User: A phenylalanine on a strand stands out among the charged residues at this site on a Streptomyces peptidoglycan-binding protein. How does my nanobody meet it?

Target: MALVLAAGAPILLDVGTAQAATPTCNTSVSYTTVHGSSTTIPAANRNVSCLLARGNSGNGVKALQLSLNECYGEDLARDGIFGAGTQAALRRAQSQEGQAADGVYGPRTRDALHWRVAGFACDRVNGPG

Starting nanobody: EVQLVESGGGVVQPGRSLRLSCAASGFTIRTRMMHWVRQAPGKGLEWIGNIRLEGLTAYNPSLKSLVTISRDDSTNTLYLQMNSLRAEDTAIYYCARAWMRGTEPIFDYWGKGTLVTVSS

The predicted pose of the binder on its target:
């Protein structure tokens, strides 16, 4: 069974594996901002390269909601539930930061957003890469 | 509609204490950063302090020993406790809601204010 289909078969296998490798942000971690402060951002375990979207829940969603409120003037309940309100707020923040306003949190949005820091400020992170 | 209504102002003798209230409606007060600001007659606005979602507070260093900000989430109410009042504390006291643009607070809603007069 060593048939190598033209580019199609290897591509299909890699596509499925790549999609499965990007985890959902199920928690949050402390992270250093670009100006040296500390914030809290969504993570999968300790991996900050993770996704959040409508229907997700947990401490990663809470961390996102806190910063949307403090840094973008939103009024989210900070309930850790990524519902329609969180999606709409994220789209607004993405649009303000020049990102595709798709309402899906990922590494590009992570680095584009301003995050709540100690000392009553908001700052960006410089994520992996 | 977001509304902030201050109360508890009035005439008070020097050396006394006073607690101001700010009743919030149209949003849940614990979801936002809330501030107290005052304006003495003929003066500009002076920031007193704030309280964040998790209850963390910060104060104007010149007022830090004289004031305490607190919040009752069950009644959706912000408080300012002021002690050892002096004539220079005479001002209109405002509560305000804000968000942060970098290090700059942006105040999106203000109360109408409550007057405190410290006089013998």
């Amino acid at each position: 069974m060593a048939l190598v289909l033209a580019a199609g078969a290897p591509i299909l296998l890699d596509v499925g594996t790549a999609q499965a490798a990007t985890p959902t942000c199920n928690t949050s971690v402390s992270y250093t901002t670009v100006h040296g402060s500390s914030t809290t951002i969504p993570a999968a375990n300790r991996n900050v390269s993770c996704l959040l979207a409508r229907g997700n829940s947990g401490n990663g969603v809470k961390a996102l909601q806190l910063s949307l409120n403090e840094c973008y003037g939103e009024d989210l309940a900070r309930d850790g539930i990524f519902g329609a309100g969180t999606q709409a707020a994220l789209r607004r923040a993405q649009s303000q930061e020049g990102q595709a306003a798709d309402g899906v949190y990922g590494p590009r949005t992570r680095d584009a957003l301003h995050w709540r820091v100690a000392g009553f400020a908001c700052d960006r992170v410089n994520g992996p890469g | 509609e977001v509304q902030l209504v201050e109360s508890g102002g009035g005439v008070v003798q020097p050396g006394r204490s006073l607690r101001l209230s700010c009743a919030a409606s149209g949003f849940t007060i614990r979801t936002r950063m809330m501030h107290w600001v005052r304006q003495a007659p003929g003066k500009g606005l002076e920031w007193i302090g704030n309280i964040r979602l998790e209850g963390l507070t910060a104060y104007n260093p010149s007022l830090k020993s004289l004031v305490t900000i607190s919040r009752d989430d069950s009644t959706n109410t912000l408080y300012l406790q002021m002690n050892s009042l002096r004539a220079e504390d005479t001002a209109i006291y405002y509560c305000a809601r804000a968000w942060m643009r970098g290090t700059e607070p942006i105040f999106d809603y203000w109360g109408k204010g409550t007057l405190v007069t410290v006089s013998s």

Advisor: The target's Phe120 touches the binder's Met33, Asn50, Arg52, Ala58 and Met100. Nearby, target Glu70 and Asp75 carry negative charge, and Arg78 and Arg116 positive. All structures and binding outcomes here are computed predictions, not measurements. Numbering runs sequentially along each chain, not by an antibody scheme.

User: With that binder as the baseline, does mutating its arginine 52 to glycine weaken binding?

Advisor: Yes, predicted binding weakens sharply. In CDR2, Arg52 forms a salt bridge with target Glu70, hydrogen-bonds to Val117's backbone and rests against Phe120 and the like-charged Arg116. The glycine design has no reliable pose, perhaps because nothing replaces those contacts.

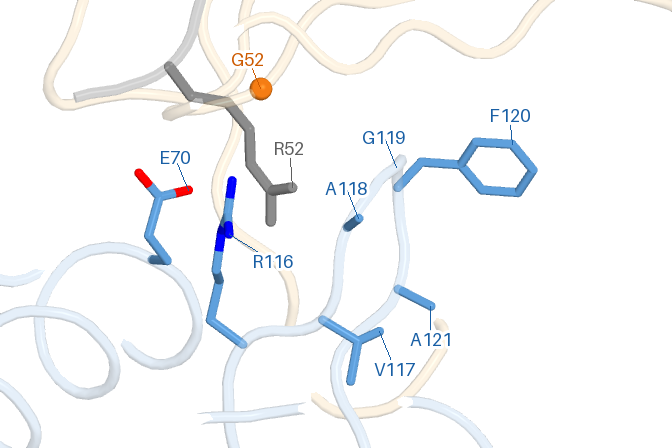
Arginine 52 (old side chain, gray) to glycine (new residue, orange), with target residues including Glu70 and Phe120 in blue. Dashes in these pictures mark polar contacts in a single prediction; only those that persist from model to model count as bonds in the text.

User: Does glycine 102 to phenylalanine make a better binder?

Advisor: No, it is predicted to be about the same. This CDR3 position keeps its backbone hydrogen bond with target Cys122, and the ring adds contact with the target's His35 without evident benefit. The baseline keeps glycine.

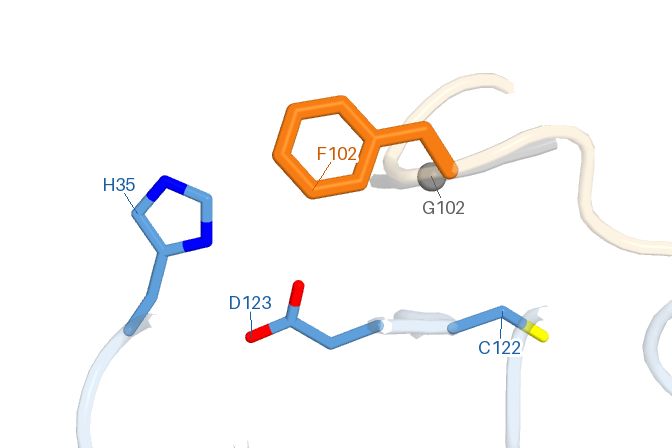
Glycine 102 to phenylalanine, with target His35 and Cys122.

User: Is glutamate 54 to asparagine favourable?

Advisor: No, it is predicted to be strongly unfavourable. Glu54 in CDR2 only grazes target Arg116, so its contacts don't explain why the design can't be placed confidently.

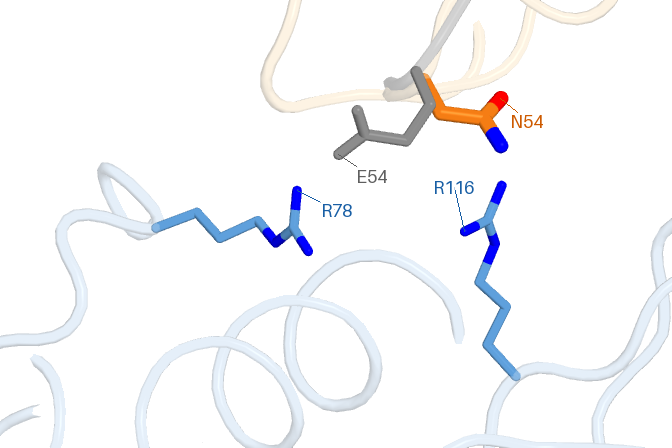
Glutamate 54 to asparagine, overlaid on the earlier pose, with target Arg78 and Arg116.

User: So if I introduce arginine 32 to lysine, arginine 97 to histidine and glycine 102 to proline, does binding go down?

Advisor: Yes, computed binding drops steeply, leaving no dependable pose. Arg32 in CDR1 and Arg97 in CDR3 both form salt bridges with target Asp75. Histidine is mostly uncharged, and proline could disrupt the backbone bond to target Cys122, but the effects can't be separated here.

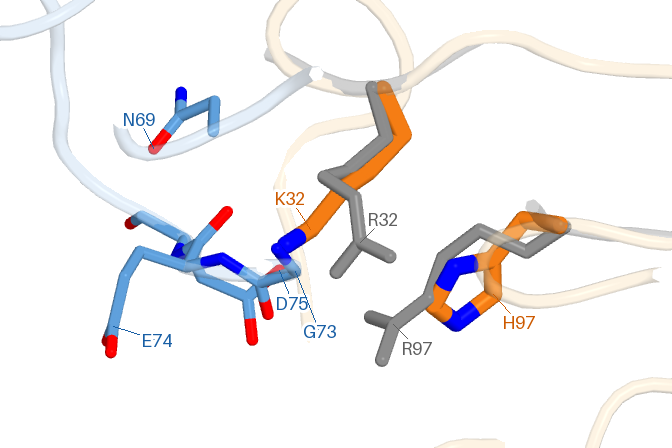
Arginine 32 to lysine and arginine 97 to histidine, overlaid on the earlier pose, with target Asp75.

User: Explain what leucine 56 to glutamate does to binding.

Advisor: It enhances predicted binding. Leu56 in CDR2 has no consistent target contact, whereas glutamate forms a salt bridge with target Arg116, the likely source of the gain. This design becomes the baseline.

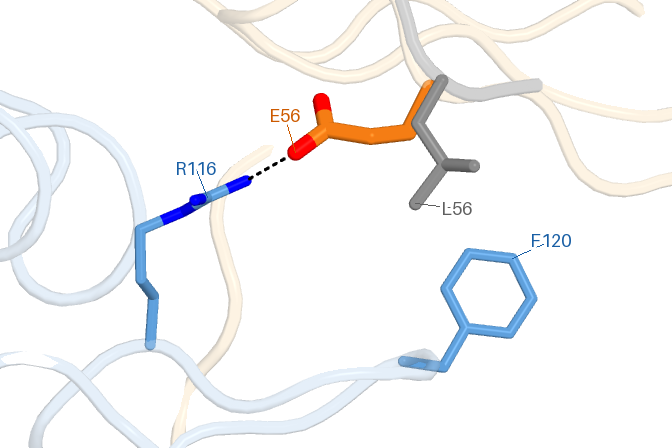
Leucine 56 to glutamate, with target Arg116 and Phe120.

User: I need at least the baseline's binding. Does combining arginine 30 to tyrosine, arginine 52 to isoleucine and glutamate 54 to aspartate clear that bar?

Advisor: No, it is predicted to fall far short, with an uncertain pose. In this baseline, Glu54 touches target Leu66 and pairs with Arg78, which the shorter aspartate may not reach. Isoleucine cannot keep Arg52's bridge to target Glu70. Any of the three mutations could contribute.

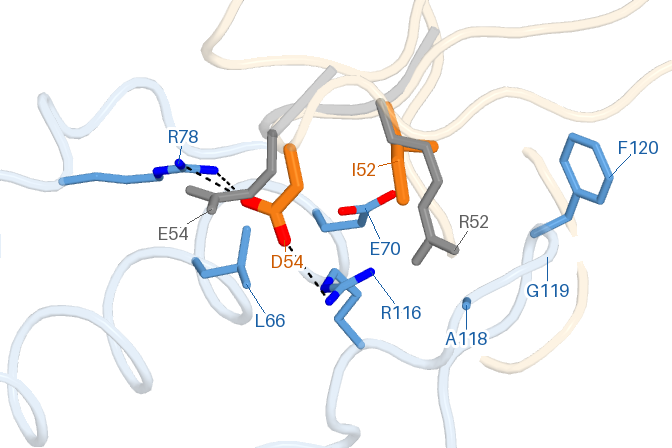
Arginine 52 to isoleucine and glutamate 54 to aspartate, with target Leu66, Glu70 and Arg78.

User: Do asparagine 50 to valine, glutamate 54 to tryptophan and tryptophan 99 to methionine together weaken binding?

Advisor: Yes, modelled binding is much weaker, with no convincing pose. The design alters a contact with target Phe120, removes Glu54's charge and loses the CDR3 ring lying against target Cys71, Tyr72 and Gly73. No single cause can be isolated.

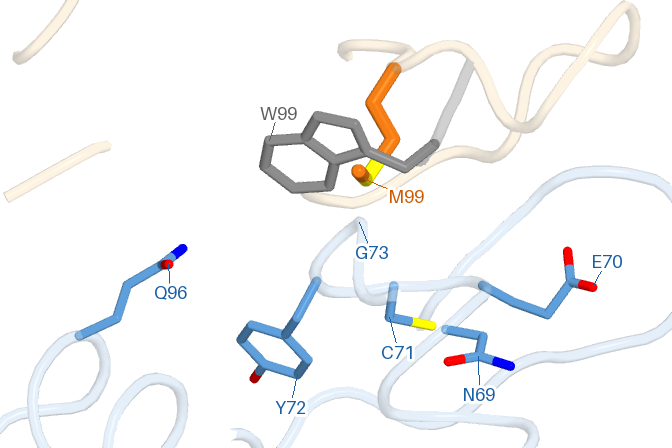
Tryptophan 99 to methionine, with target Cys71, Tyr72 and Gly73.

User: Does arginine 32 to leucine make a better binder?

Advisor: No, a far worse one is predicted, and its placement is uncertain. Arg32 pairs with target Asp75 and hydrogen-bonds to Gly73's backbone. Leucine's nonpolar side chain can do neither.

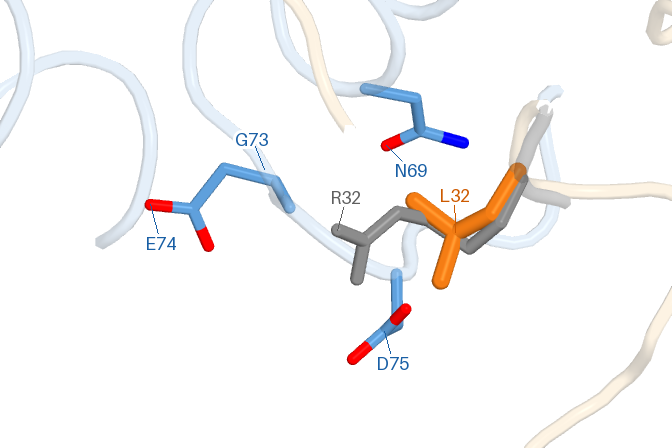
Arginine 32 to leucine, overlaid on the earlier pose, with target Gly73 and Asp75.

User: Is combining phenylalanine 27 to leucine, arginine 32 to isoleucine and threonine 103 to methionine favourable?

Advisor: No, the prediction is very unfavourable, with no reliable pose. Phe27 and Thr103 only brush target Asp75 and Ala121, respectively. Losing Arg32 could be enough, as the leucine design suggests, though the others may contribute.

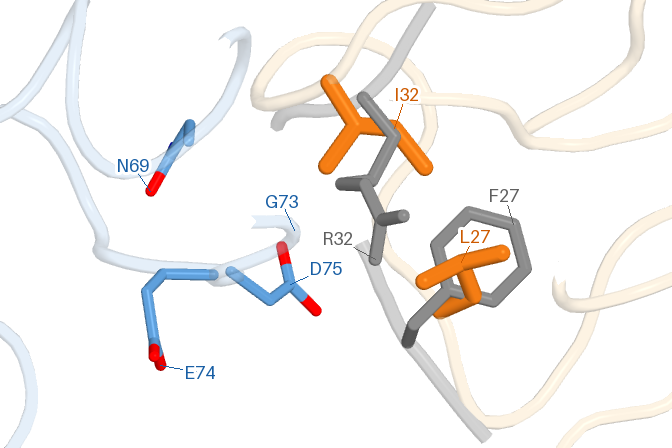
Arginine 32 to isoleucine and phenylalanine 27 to leucine, with target Gly73 and Asp75.

User: So if I introduce only arginine 32 to lysine, does binding go down?

Advisor: Yes, predicted binding drops sharply, and no clear pose emerges. Lysine keeps the charge, so arginine's reach and forked guanidinium group are probably needed to engage target Gly73 and Asp75 together.

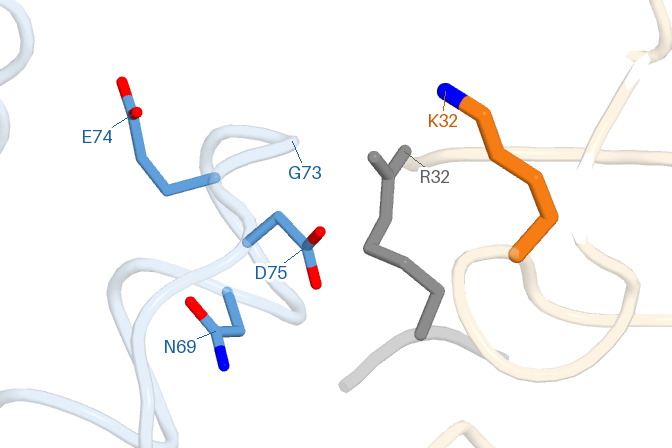
Arginine 32 to lysine, with target Gly73 and Asp75.

User: Explain what arginine 52 to tyrosine does.

Advisor: It severely impairs computed binding. Tyrosine cannot form the salt bridge with target Glu70, and its ring may fit poorly beside Val117, though the pose is too uncertain to tell.

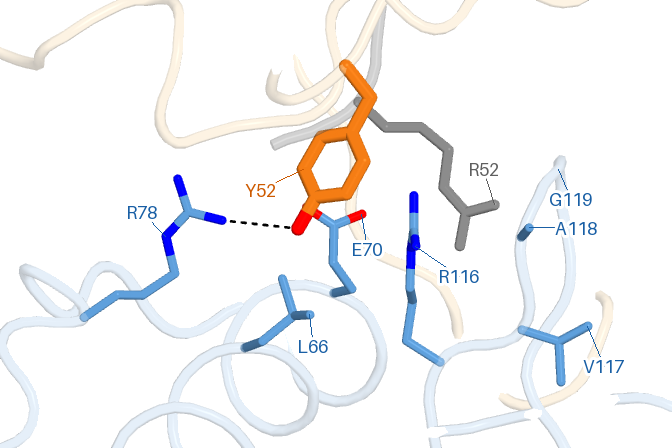
Arginine 52 to tyrosine, with target Glu70, Arg116 and Val117.

User: Does arginine 52 to phenylalanine at least match the baseline?

Advisor: No, it is predicted to fall far below, without a trustworthy pose. Removing a positive charge beside target Arg116 apparently doesn't compensate for lost bonds to Glu70 and Val117 in this design.

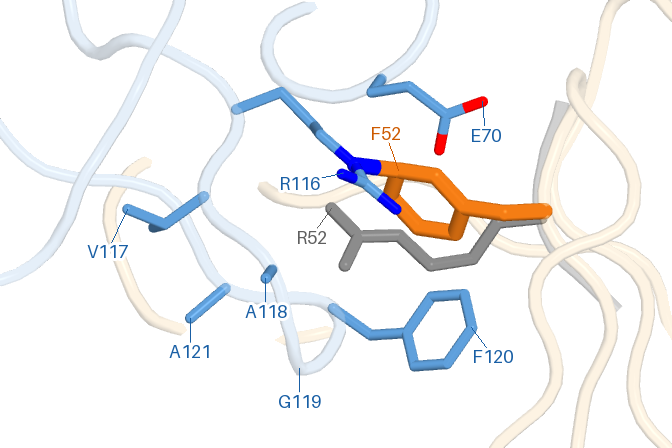
Arginine 52 to phenylalanine, with target Glu70, Arg116 and Phe120.

User: Does arginine 30 to aspartate weaken binding?

Advisor: No, it greatly strengthens predicted binding. Arg30 in CDR1 puts a positive charge beside target Arg78. Aspartate keeps the backbone hydrogen bond to that residue and turns likely repulsion into a salt bridge, although the binder's framework Arg71 now sits near it too. This becomes the baseline.

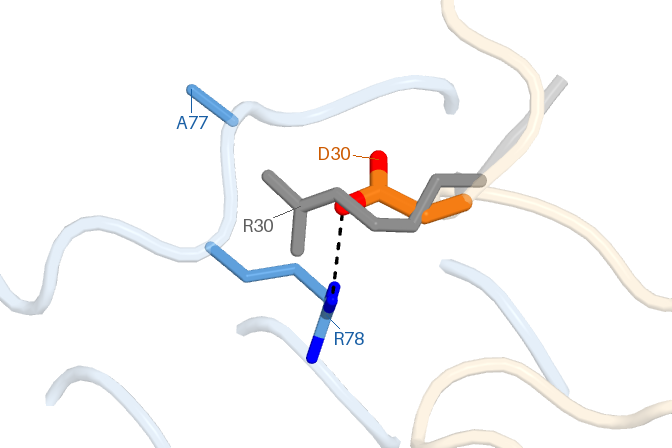
Arginine 30 to aspartate, with target Ala77 and Arg78.

User: Does aspartate 30 to threonine make a better binder?

Advisor: No, a worse one is expected. Threonine retains the backbone bond to target Arg78 but loses the salt bridge, suggesting that negative charge helps beyond merely removing repulsion. Asp30 stays.

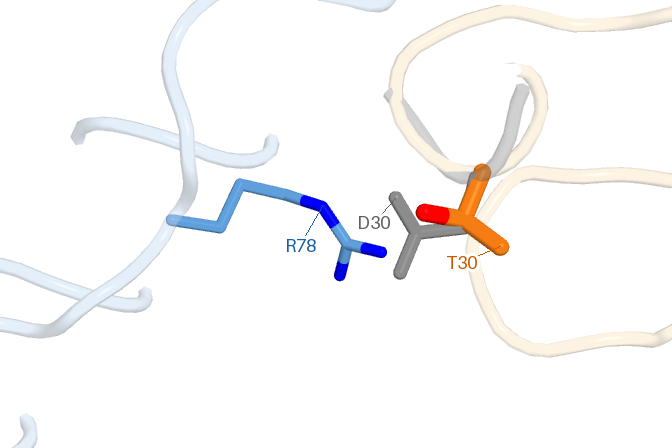
Aspartate 30 to threonine, with target Arg78.

User: Are methionine 33 to threonine, arginine 52 to glycine and threonine 103 to isoleucine favourable together?

Advisor: Yes, the prediction is favourable, and all three join the baseline. Where Met33 in CDR1 simply leans on target Glu70, Thr33 hydrogen-bonds to it and touches Phe120. Gly52 hardly reaches Phe120, and position 103 still only skims target Ala121. The binder's Glu56 gains contact with Phe120, and its Met100 with Glu70.

Gly52 alone is very damaging in the starting design, so context matters. Thr33 may take over as Glu70's partner, letting the binder shed a positive charge near Arg116. No design isolates that, and the acids at 30 and 56 may also help.

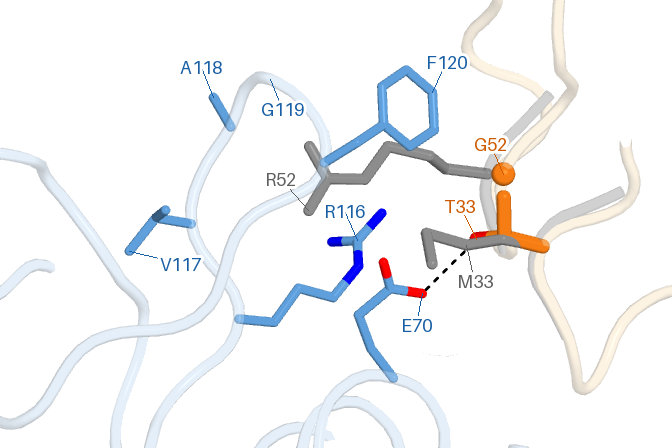
Arginine 52 to glycine and methionine 33 to threonine, with target Glu70, Arg116 and Phe120.

User: So if I introduce arginine 32 to threonine, arginine 97 to methionine and glycine 102 to arginine, does binding go down?

Advisor: Yes, modelled binding drops heavily, leaving no credible pose. Both salt-bridge partners of target Asp75 are gone, and an arginine at 102 apparently cannot make up for them.

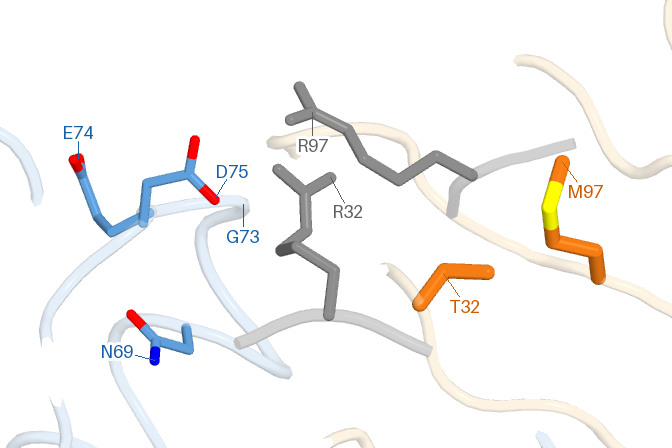
Arginine 32 to threonine and arginine 97 to methionine, with target Gly73 and Asp75.

User: Explain what methionine 100 to glutamine does.

Advisor: It leaves predicted binding essentially unchanged. This CDR3 residue keeps its backbone bond to target Glu70 and its packing against Glu70 and Phe120, trading contact with Ala121 for a hydrogen bond to Phe120's backbone. The baseline keeps methionine.

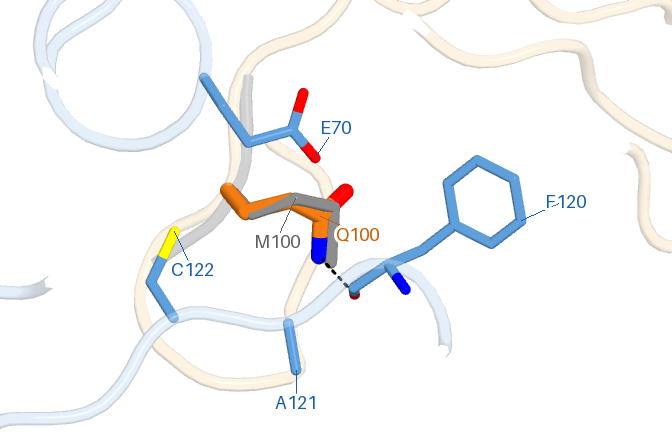
Methionine 100 to glutamine, with target Glu70, Phe120 and Ala121.

User: I need to match the baseline or beat it. Do threonine 33 to valine, asparagine 50 to tyrosine and glycine 102 to tryptophan together manage that?

Advisor: No, predicted binding falls short. Val33 still touches target Glu70 but loses the hydrogen bond, and the binder's Glu56 now lies near that like charge. Trp102 meets target His114 but loses the backbone bond to Cys122. Tyr50 adds hydrogen bonds to the backbone of target Gly119 and Phe120, apparently without offsetting the losses. Each mutation's share is unknown.

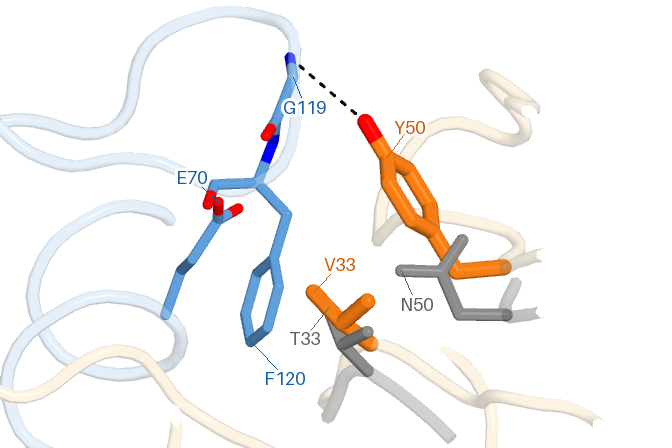
Asparagine 50 to tyrosine and threonine 33 to valine, with target Glu70, Gly119 and Phe120.

User: Which design is best overall, and what does this target want?

Advisor: The best carries Asp30, Thr33, Gly52, Glu56 and Ile103. It is predicted to bind far better than the start, with a confidently modelled interface.

Final nanobody: EVQLVESGGGVVQPGRSLRLSCAASGFTIDTRTMHWVRQAPGKGLEWIGNIGLEGETAYNPSLKSLVTISRDDSTNTLYLQMNSLRAEDTAIYYCARAWMRGIEPIFDYWGKGTLVTVSS

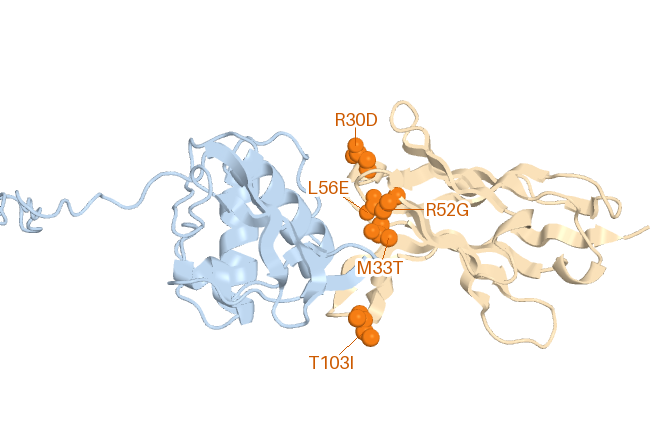
The final complex, target pale blue and binder pale orange, with side chains that differ from the start as orange spheres.

The predictions favour acids facing the target's arginines: Asp30 for Arg78, and Glu54 and Glu56 for Arg116. Target Asp75 wants arginine at binder position 32, alongside Arg97, which is never tested alone. Target Glu70 appears to need a polar partner, either Arg52 or Thr33. The binder's Thr33, Asn50, Glu56, Ala58 and Met100 surround target Phe120, while Trp99 covers Cys71 through Gly73. Binder positions 100 and 102 bond through their backbones and tolerate glutamine and phenylalanine, respectively.

The predictions argue against positive charge at binder position 30, replacing Arg32 even with lysine, neutralising Glu54, or removing Arg52 without giving target Glu70 another partner.